The target is an exonuclease from Bacillota, an enzyme that trims nucleic acids from their ends, and the sequence here may be just one of its domains. The binding site combines a helix end and its adjoining loop with nearby helices, offering both nonpolar side chains and exposed backbone.

Target sequence: MVEHRFLAIDFEIANRNMASACSVGIVVFEDGVLVEQFYHLIKPHPTLRRFDEDFIDIHHITPDDVADACEFDALWPSLKPYFEDTYCVAHNAAFDAKVLVSLMNLYDLEDRAFYFVDTVKLSRKVFRFLPNHKLNTVAQALQLNLDHHHALSDSIAAASIVNQLMVLASEFEVKSLCETLGVGIERYVTWE

Starting design, a 63-residue minibinder: MEELFDFVREFAEEKEKENPFDAVLFLNEVYEKIKEEGSPEEVEEFADFYQEFLLEMLEKNKQ

Computed backbone of the complex, before any changes:
């Protein structure tokens, strides 16, 4: 793992299938500084192109918006370098980790592991005064700008939560922060 | 109650000088006691105080 580096990721999905991603946002922090950001619309796999109205109402991405976007398999070579030797963070990380693994498996891209930390769990350990730990609630309490349900904005917010906790705890590696706060790092594998 | 908040602020500020996270842990312990023993109004007042203290602490530690 590269020291003092972490990646925040957020997906939006078109329907209830975990592989139906229609957008991805990624930010990379190194030494407390945002060094990379990436946003891309995704055209879902041909078998998963139904957009549920409920999800459109949430993230405002329509079939027309992704009509000229590439599919995830074409995008993955551009994304892969971000994930090398890096911890991933996400708000409700099990969701984004499962989306990622489902996409990797759907397109048979490669066998590998991803390591995720859930910023909801981090928030619960520290910000006990909050009525809930939804991303918009935490962002509002920390006075972060948020265009909620936009993948890049949500990724920036999740990364900012981690960065602020690192400052508070004086722990600038994801592993040591998690040890100090008593939060597990979850391993997700592409096969199975 | 305001006397309690003045004491809590002073003690939290002292803990912050050594380690900001110790101040957070202290404030969490106070919050749990107020939830057990205080009125709904006192809980809300302390939550507002805690959030304001946290934001001030984060601002000081950005540099």
């Amino acid at each position: 793992m590269v020291e003092h580096r972490f990646l925040a990721i957020d997906f939006e999905i078109a329907n209830r299938n975990m592989a139906s991603a229609c957008s991805v946002g990624i930010v990379v922090f190194e030494d407390g500084v945002l060094v990379e950001q990436f946003y891309h619309l995704i055209k879902p796999h041909p078998t998963l192109r139904r957009f549920d109205e409920d999800f459109i109402d949430i993230h405002h991405i329509t079939p027309d918006d992704v009509a000229d976007a590439c599919e995830f398999d074409a995008l993955w070579p551009s994304l892969k370098p971000y994930f090398e030797d890096t911890y991933c963070v996400a708000h409700n990380a099990a969701f984004d980790a499962k989306v990622l693994v489902s996409l990797m498996n759907l397109y048979d891209l490669e066998d590998r592991a991803f390591y995720f930390v859930d910023t909801v769990k981090l928030s619960r350990k520290v910000f006990r005064f909050l009525p809930n730990h939804k991303l918009n609630t935490v962002a509002q309490a920390l006075q972060l700008n948020l265009d909620h349900h936009h993948a890049l904005s949500d990724s920036i917010a999740a990364a900012s939560i981690v960065n602020q906790l690192m400052v508070l705890a004086s722990e600038f590696e994801v592993k040591s922060l998690c040890e100090t706060l008593g939060v597990g790092i979850e391993r997700y594998v592409t096969w199975e | 109650m305001e006397e309690l908040f003045d004491f809590v602020r002073e003690f939290a500020e002292e803990k912050e000088k050594e380690n900001p996270f110790d101040a957070v842990l202290f404030l969490n312990e106070v919050y749990e006691k107020i939830k057990e023993e205080g009125s709904p109004e006192e809980v809300e007042e302390f939550a507002d105080f805690y959030q304001e203290f946290l934001l001030e602490m984060l601002e000081k530690n950005k540099q």

Every structure and binding outcome here is computed, and none has been measured.

The binder meets the target mainly through its second helix (including Phe21, Asn28 and Tyr31) and its third (including Tyr50, Gln51, Leu54 and Leu55). Each variant below is built on the running best, and swaps are always in the binder.

## Positions 32 and 61

Glutamine in place of both Glu32 and Asn61: no predicted change in binding. Glu32 only grazes the target's Arg128, and Gln32 makes no lasting contact. The longer Gln61 settles against the target's Val167, while binder Met57 loses the target's Leu168. These look like small trades at the rim, and neither swap is kept.

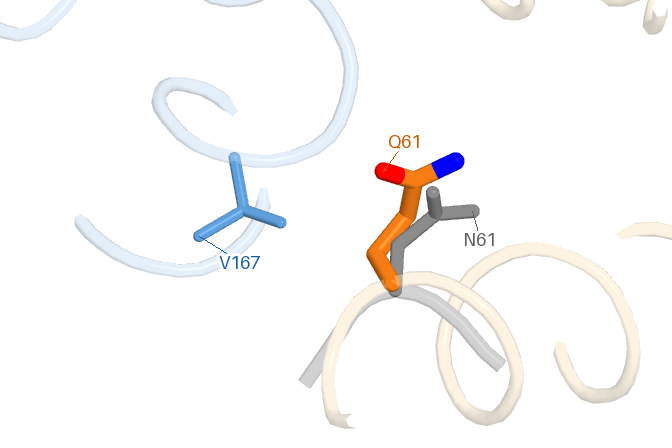
Glutamine in place of Asn61 near Val167, with the old side chain gray, the new one orange and target residues blue. Dashes in these pictures mark polar contacts in a single prediction; the text counts only contacts that most of the models share.

## Positions 54 and 61

Against the running best, methionine in place of Leu54 with valine in place of Asn61 lowers predicted affinity. Leu54 sits among the target's Phe127, Phe129 and Leu168, whereas Asn61 just brushes Val167. The variant has no reliable docked position. Flexible methionine may fill leucine's spot poorly, but valine could share the blame.

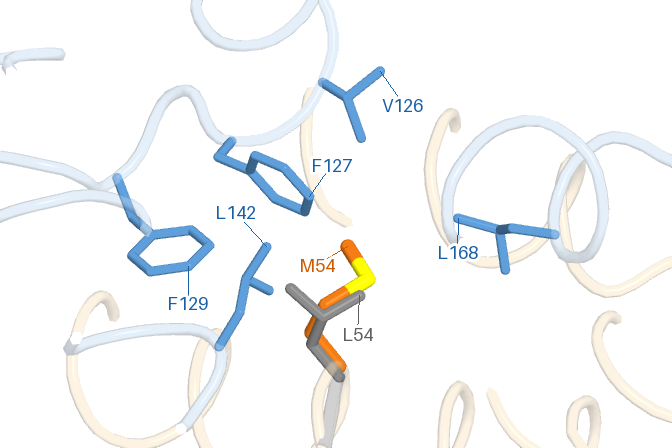
Methionine in place of Leu54, with the target's Val126, Phe127, Phe129, Leu142 and Leu168.

## Position 55

Alanine in place of Leu55 appears to compromise binding in the prediction. Leucine rests on the target's Leu142 and Gln143, and without it the complex becomes uncertain. The starting design probably depends on that packing, which a lone methyl group cannot supply.

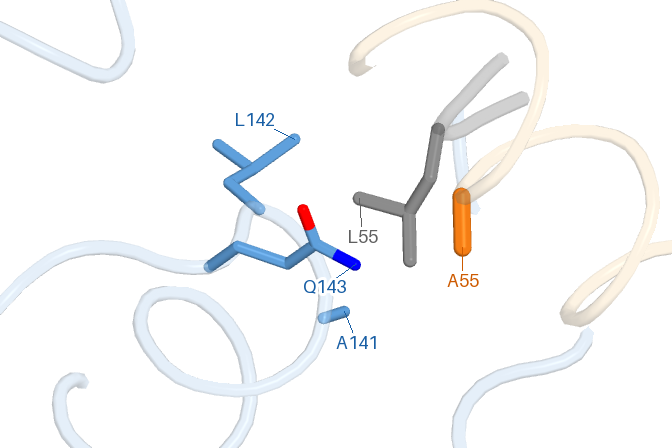
Alanine in place of Leu55, with the target's Ala141, Leu142 and Gln143.

## Position 24

Isoleucine in place of Val24: predicted binding stays about the same. The extra carbon turns a glancing touch on the target's Val126 into real packing. Meanwhile, binder Phe21 trades its backbone hydrogen bond to the target's Leu168 for packing, and binder Leu54 loses that residue. The changes may cancel, and valine stays.

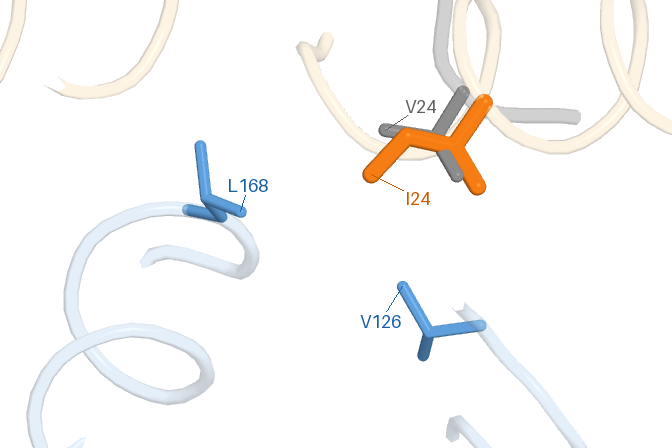
Isoleucine in place of Val24, with the target's Val126 and Leu168.

## Position 51

Relative to the running best, methionine in place of Gln51 reduces computed affinity. Glutamine lies against the target's Phe129 and Ala141, while the methionine variant cannot be placed with confidence. Both side chains are long, so the neutral amide tip may matter, though the contacts do not show how.

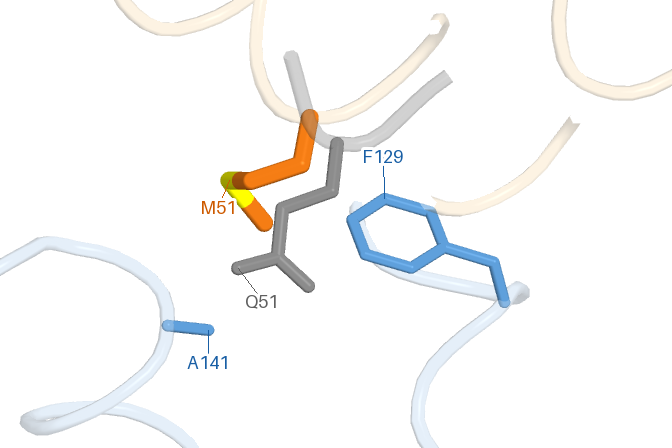
Methionine in place of Gln51, with the target's Phe129 and Ala141.

## Positions 19 and 54

Glutamine in place of Asn19 with lysine in place of Leu54 appears to compromise modelled binding severely. Asn19, in a loop, scarcely reaches the target's Leu168, while Leu54 is surrounded by nonpolar target residues. No dependable complex emerges. Burying lysine's charge is the likelier problem, although the swaps are not tested separately.

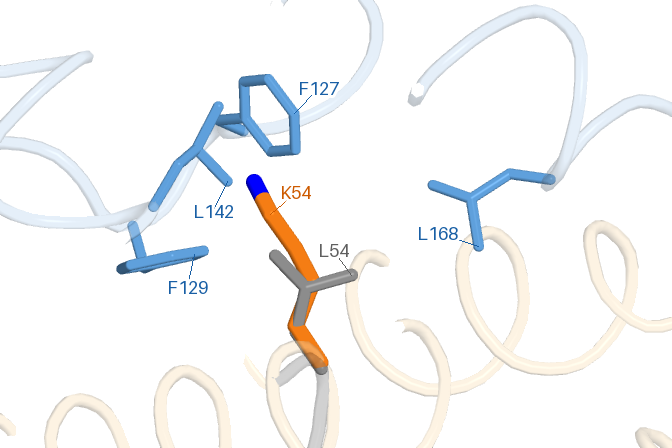
Lysine in place of Leu54, laid onto the earlier design's pose, with the target's Phe127, Phe129, Leu142 and Leu168.

## Position 51 with aspartate

Aspartate in place of Gln51: a much worse predicted binder, again with an uncertain pose. A short, charged side chain is probably a poor substitute against the target's Phe129 and Ala141. Taken with methionine, this suggests that the position prefers something long, polar and uncharged.

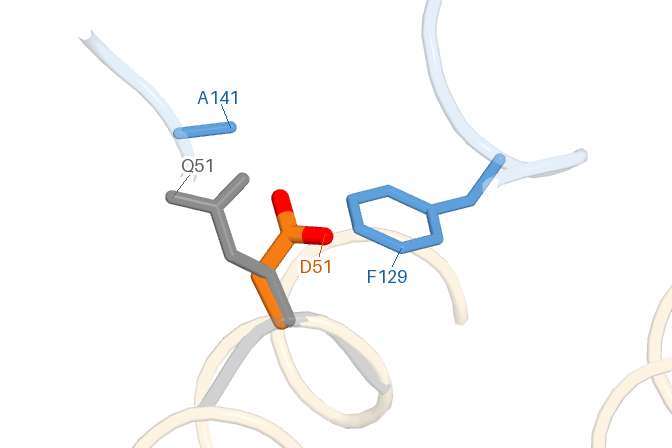
Aspartate in place of Gln51, laid onto the earlier design's pose, with the target's Phe129 and Ala141.

## Positions 50 and 61

With the running best as the baseline, alanine in place of Tyr50 plus glutamine in place of Asn61 raises predicted affinity. Alanine gives up tyrosine's hydrogen bond to the backbone of the target's Val126 but still touches Phe129. Gln61 only skims the target's Val167 and Leu168.

Binder Phe21 and Val24 now pack against Val126, although Phe21's backbone bond and some third-helix packing are lost. Removing the ring may let the second helix settle closer, but neither swap is tested alone. Both carry forward.

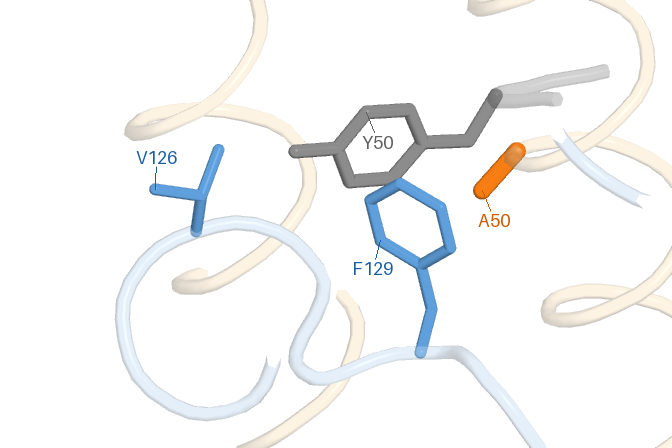
Alanine in place of Tyr50, with the target's Val126 and Phe129.

## Positions 50 and 55

Isoleucine in place of Ala50 with tryptophan in place of Leu55 appears to weaken computed binding. Ile50 still meets the target's Phe129, but Trp55 keeps only Gln143, losing leucine's contacts with Ala141 and Leu142. Binder Leu27 also leaves Phe129, and Asn28 loses a hydrogen bond to the target's Arg128 backbone. Added bulk at either position may push the helices away.

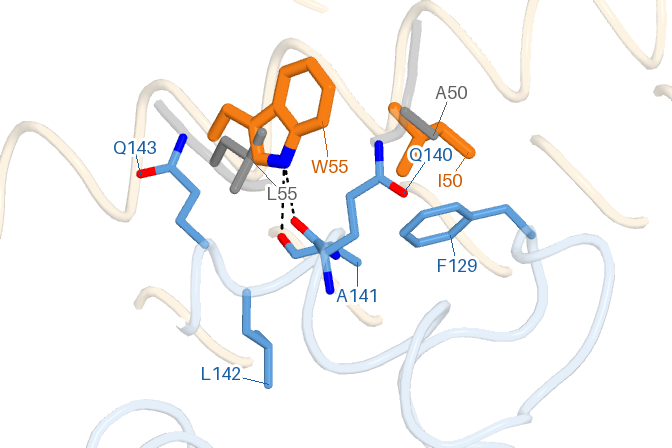
Tryptophan in place of Leu55 and isoleucine in place of Ala50, with the target's Phe129 and residues Gln140 to Gln143.

## Position 28

Serine in place of Asn28: a far better predicted binder, and the new running best. Serine keeps asparagine's hydrogen bonds to the backbone of the target's Val126 and Arg128, and still packs against Arg128.

The difference shows in its neighbors. Binder Val24 leaves the target's Leu168 and reaches Phe127 and Phe129, while Leu25 gains Val126. Making the same bonds with a shorter side chain probably draws the helix nearer the target's loop.

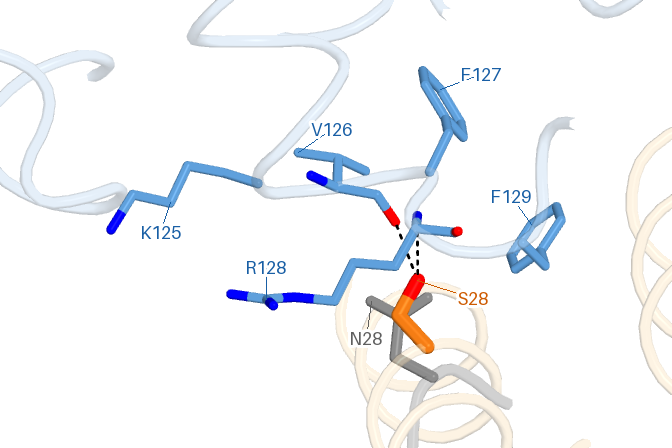
Serine in place of Asn28, with target residues Lys125 to Phe129.

## Positions 31 and 59

Compared with the running best, tryptophan in place of Tyr31 plus histidine in place of Glu59 lowers modelled affinity. Tryptophan covers the same target residues as tyrosine, Arg128 and Phe129. Histidine loses glutamate's hydrogen bond to the target's Gln143. Either the missing bond or the larger ring could be responsible.

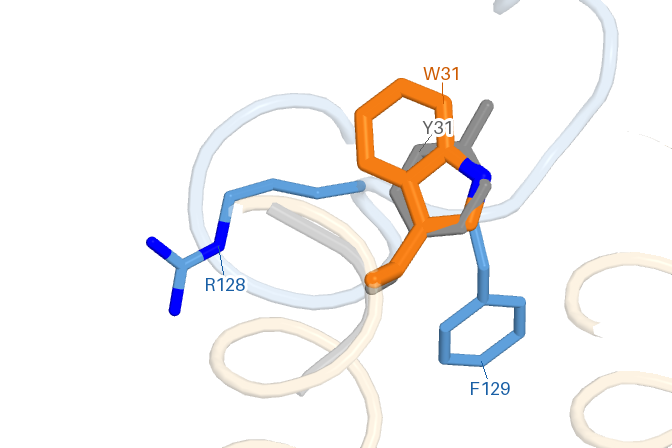
Tryptophan in place of Tyr31, with the target's Arg128 and Phe129.

## Positions 21 and 55

Alanine in place of both Phe21 and Leu55 appears to boost predicted binding. Ala21 gives up the target's Val126 and Leu181, keeps Leu168 and Ala169, and restores the backbone-to-backbone hydrogen bond with Leu168. Binder Pro20 now packs on Leu168, and Asn19 bonds to the Ala169 backbone. Losing the ring plausibly lets the tip of the helix move in.

Ala55 hardly reaches the target's Gln143. This swap hurt the prediction earlier, but by now Leu55 packs only on Gln143, so there may be less to lose. Both alanines are kept, though their separate contributions are unknown.

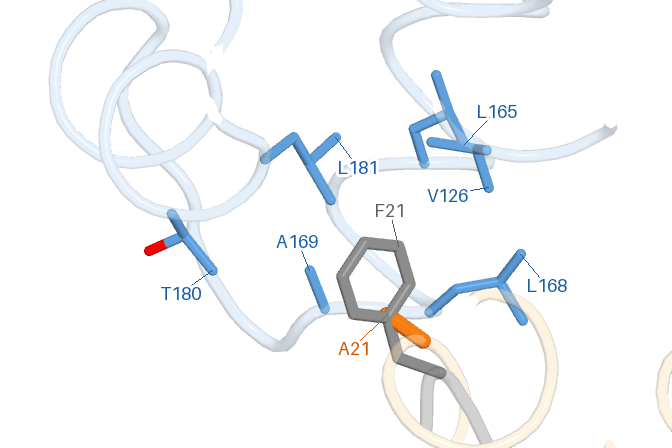
Alanine in place of Phe21, with target residues including Val126, Leu168, Ala169 and Leu181.

## Positions 6 and 32

Arginine in place of Asp6 with aspartate in place of Glu32: no real change in computed binding. Position 6, on the first helix, has no stable target contact either way. Asp32 keeps glutamate's packing on the target's Arg128 and adds a salt bridge, but binder Asn19 loses its hold on the target's Ala169. The running best stands.

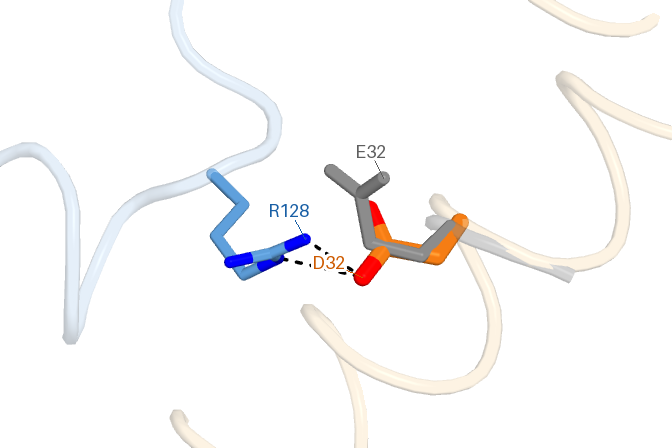
Aspartate in place of Glu32, with the target's Arg128.

## Positions 25 and 57

Against the running best, methionine in place of Leu25 plus glutamine in place of Met57 sharply lowers predicted affinity. Met25 keeps the target's Val126 and adds Lys125, while position 57 grazes Leu168 before and after. Binder Leu54 and Gln61 gain packing, but Leu27 loses the target's Phe129 and Leu58 loses Gln164. These modest shifts do not explain so large a drop.

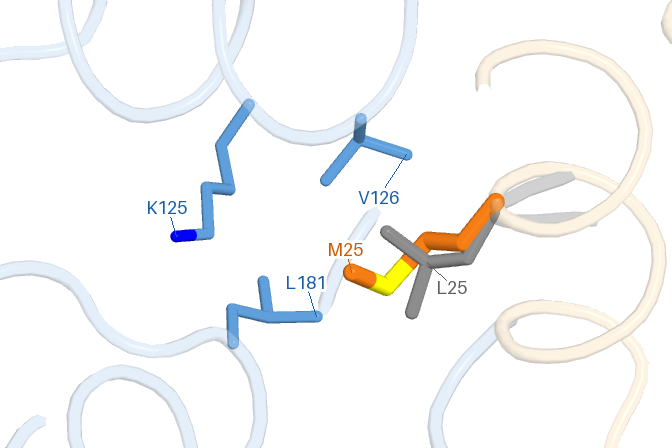
Methionine in place of Leu25, with the target's Lys125, Val126 and Leu181.

## Position 32

Aspartate in place of Glu32, on its own, appears neutral in the prediction. The salt bridge to the target's Arg128 forms again, while binder Asn19 stops packing on the target's Ala169. Ion pairs at an interface's edge compete with water, which may be why this one adds little. Glutamate stays.

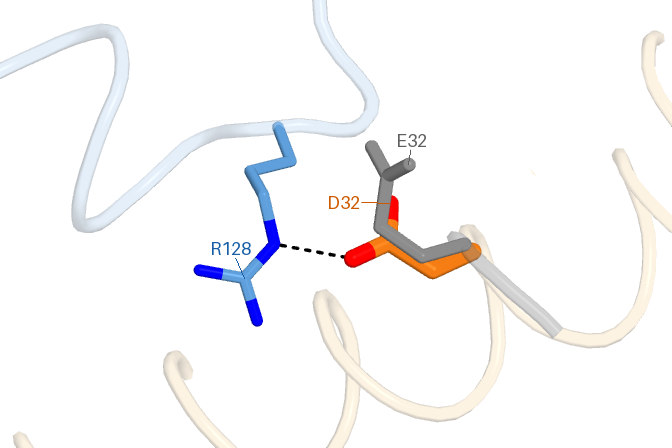
Aspartate in place of Glu32 as a single swap, with the target's Arg128.

## What this target wants

The best design overall carries Ala21, Ser28, Ala50, Ala55 and Gln61. It has a confidently modelled interface and is predicted to bind far better than the start.

Final sequence: MEELFDFVREFAEEKEKENPADAVLFLSEVYEKIKEEGSPEEVEEFADFAQEFLAEMLEKQKQ

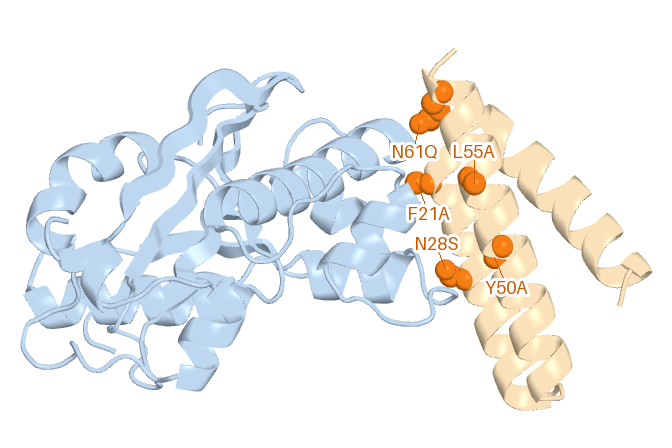
The final complex, with the target pale blue, the binder pale orange and side chains that differ from the start as orange spheres.

The predictions favor a close fit around the target's loop from Phe127 to Leu130. Binder Val24, Leu27, Tyr31, Ala50, Gln51 and Leu54 all meet its Phe129, while Leu25 covers Val126 and Leu58 rests on Leu142, Gln143 and Gln164. Within that group, they favor leucine at 54 and a long, neutral, polar side chain at 51.

The clearest single gain comes from serine at 28, a small hydrogen-bond donor that reaches the target's backbone. Alanine at 21 and 50 also features in improved designs, each time alongside another swap, with Asn19 and Ala21 bonding to the backbone of the target's Ala169 and Leu168.

The predictions disfavor methionine or aspartate at 51, and trimming Leu55 while it still packs on the target's Leu142. Paired swaps also argue for caution with charge at 54, added bulk at 31, 50 or 55, and changes at 25, 57 or 59. A salt bridge to the target's Arg128 brings no computed benefit.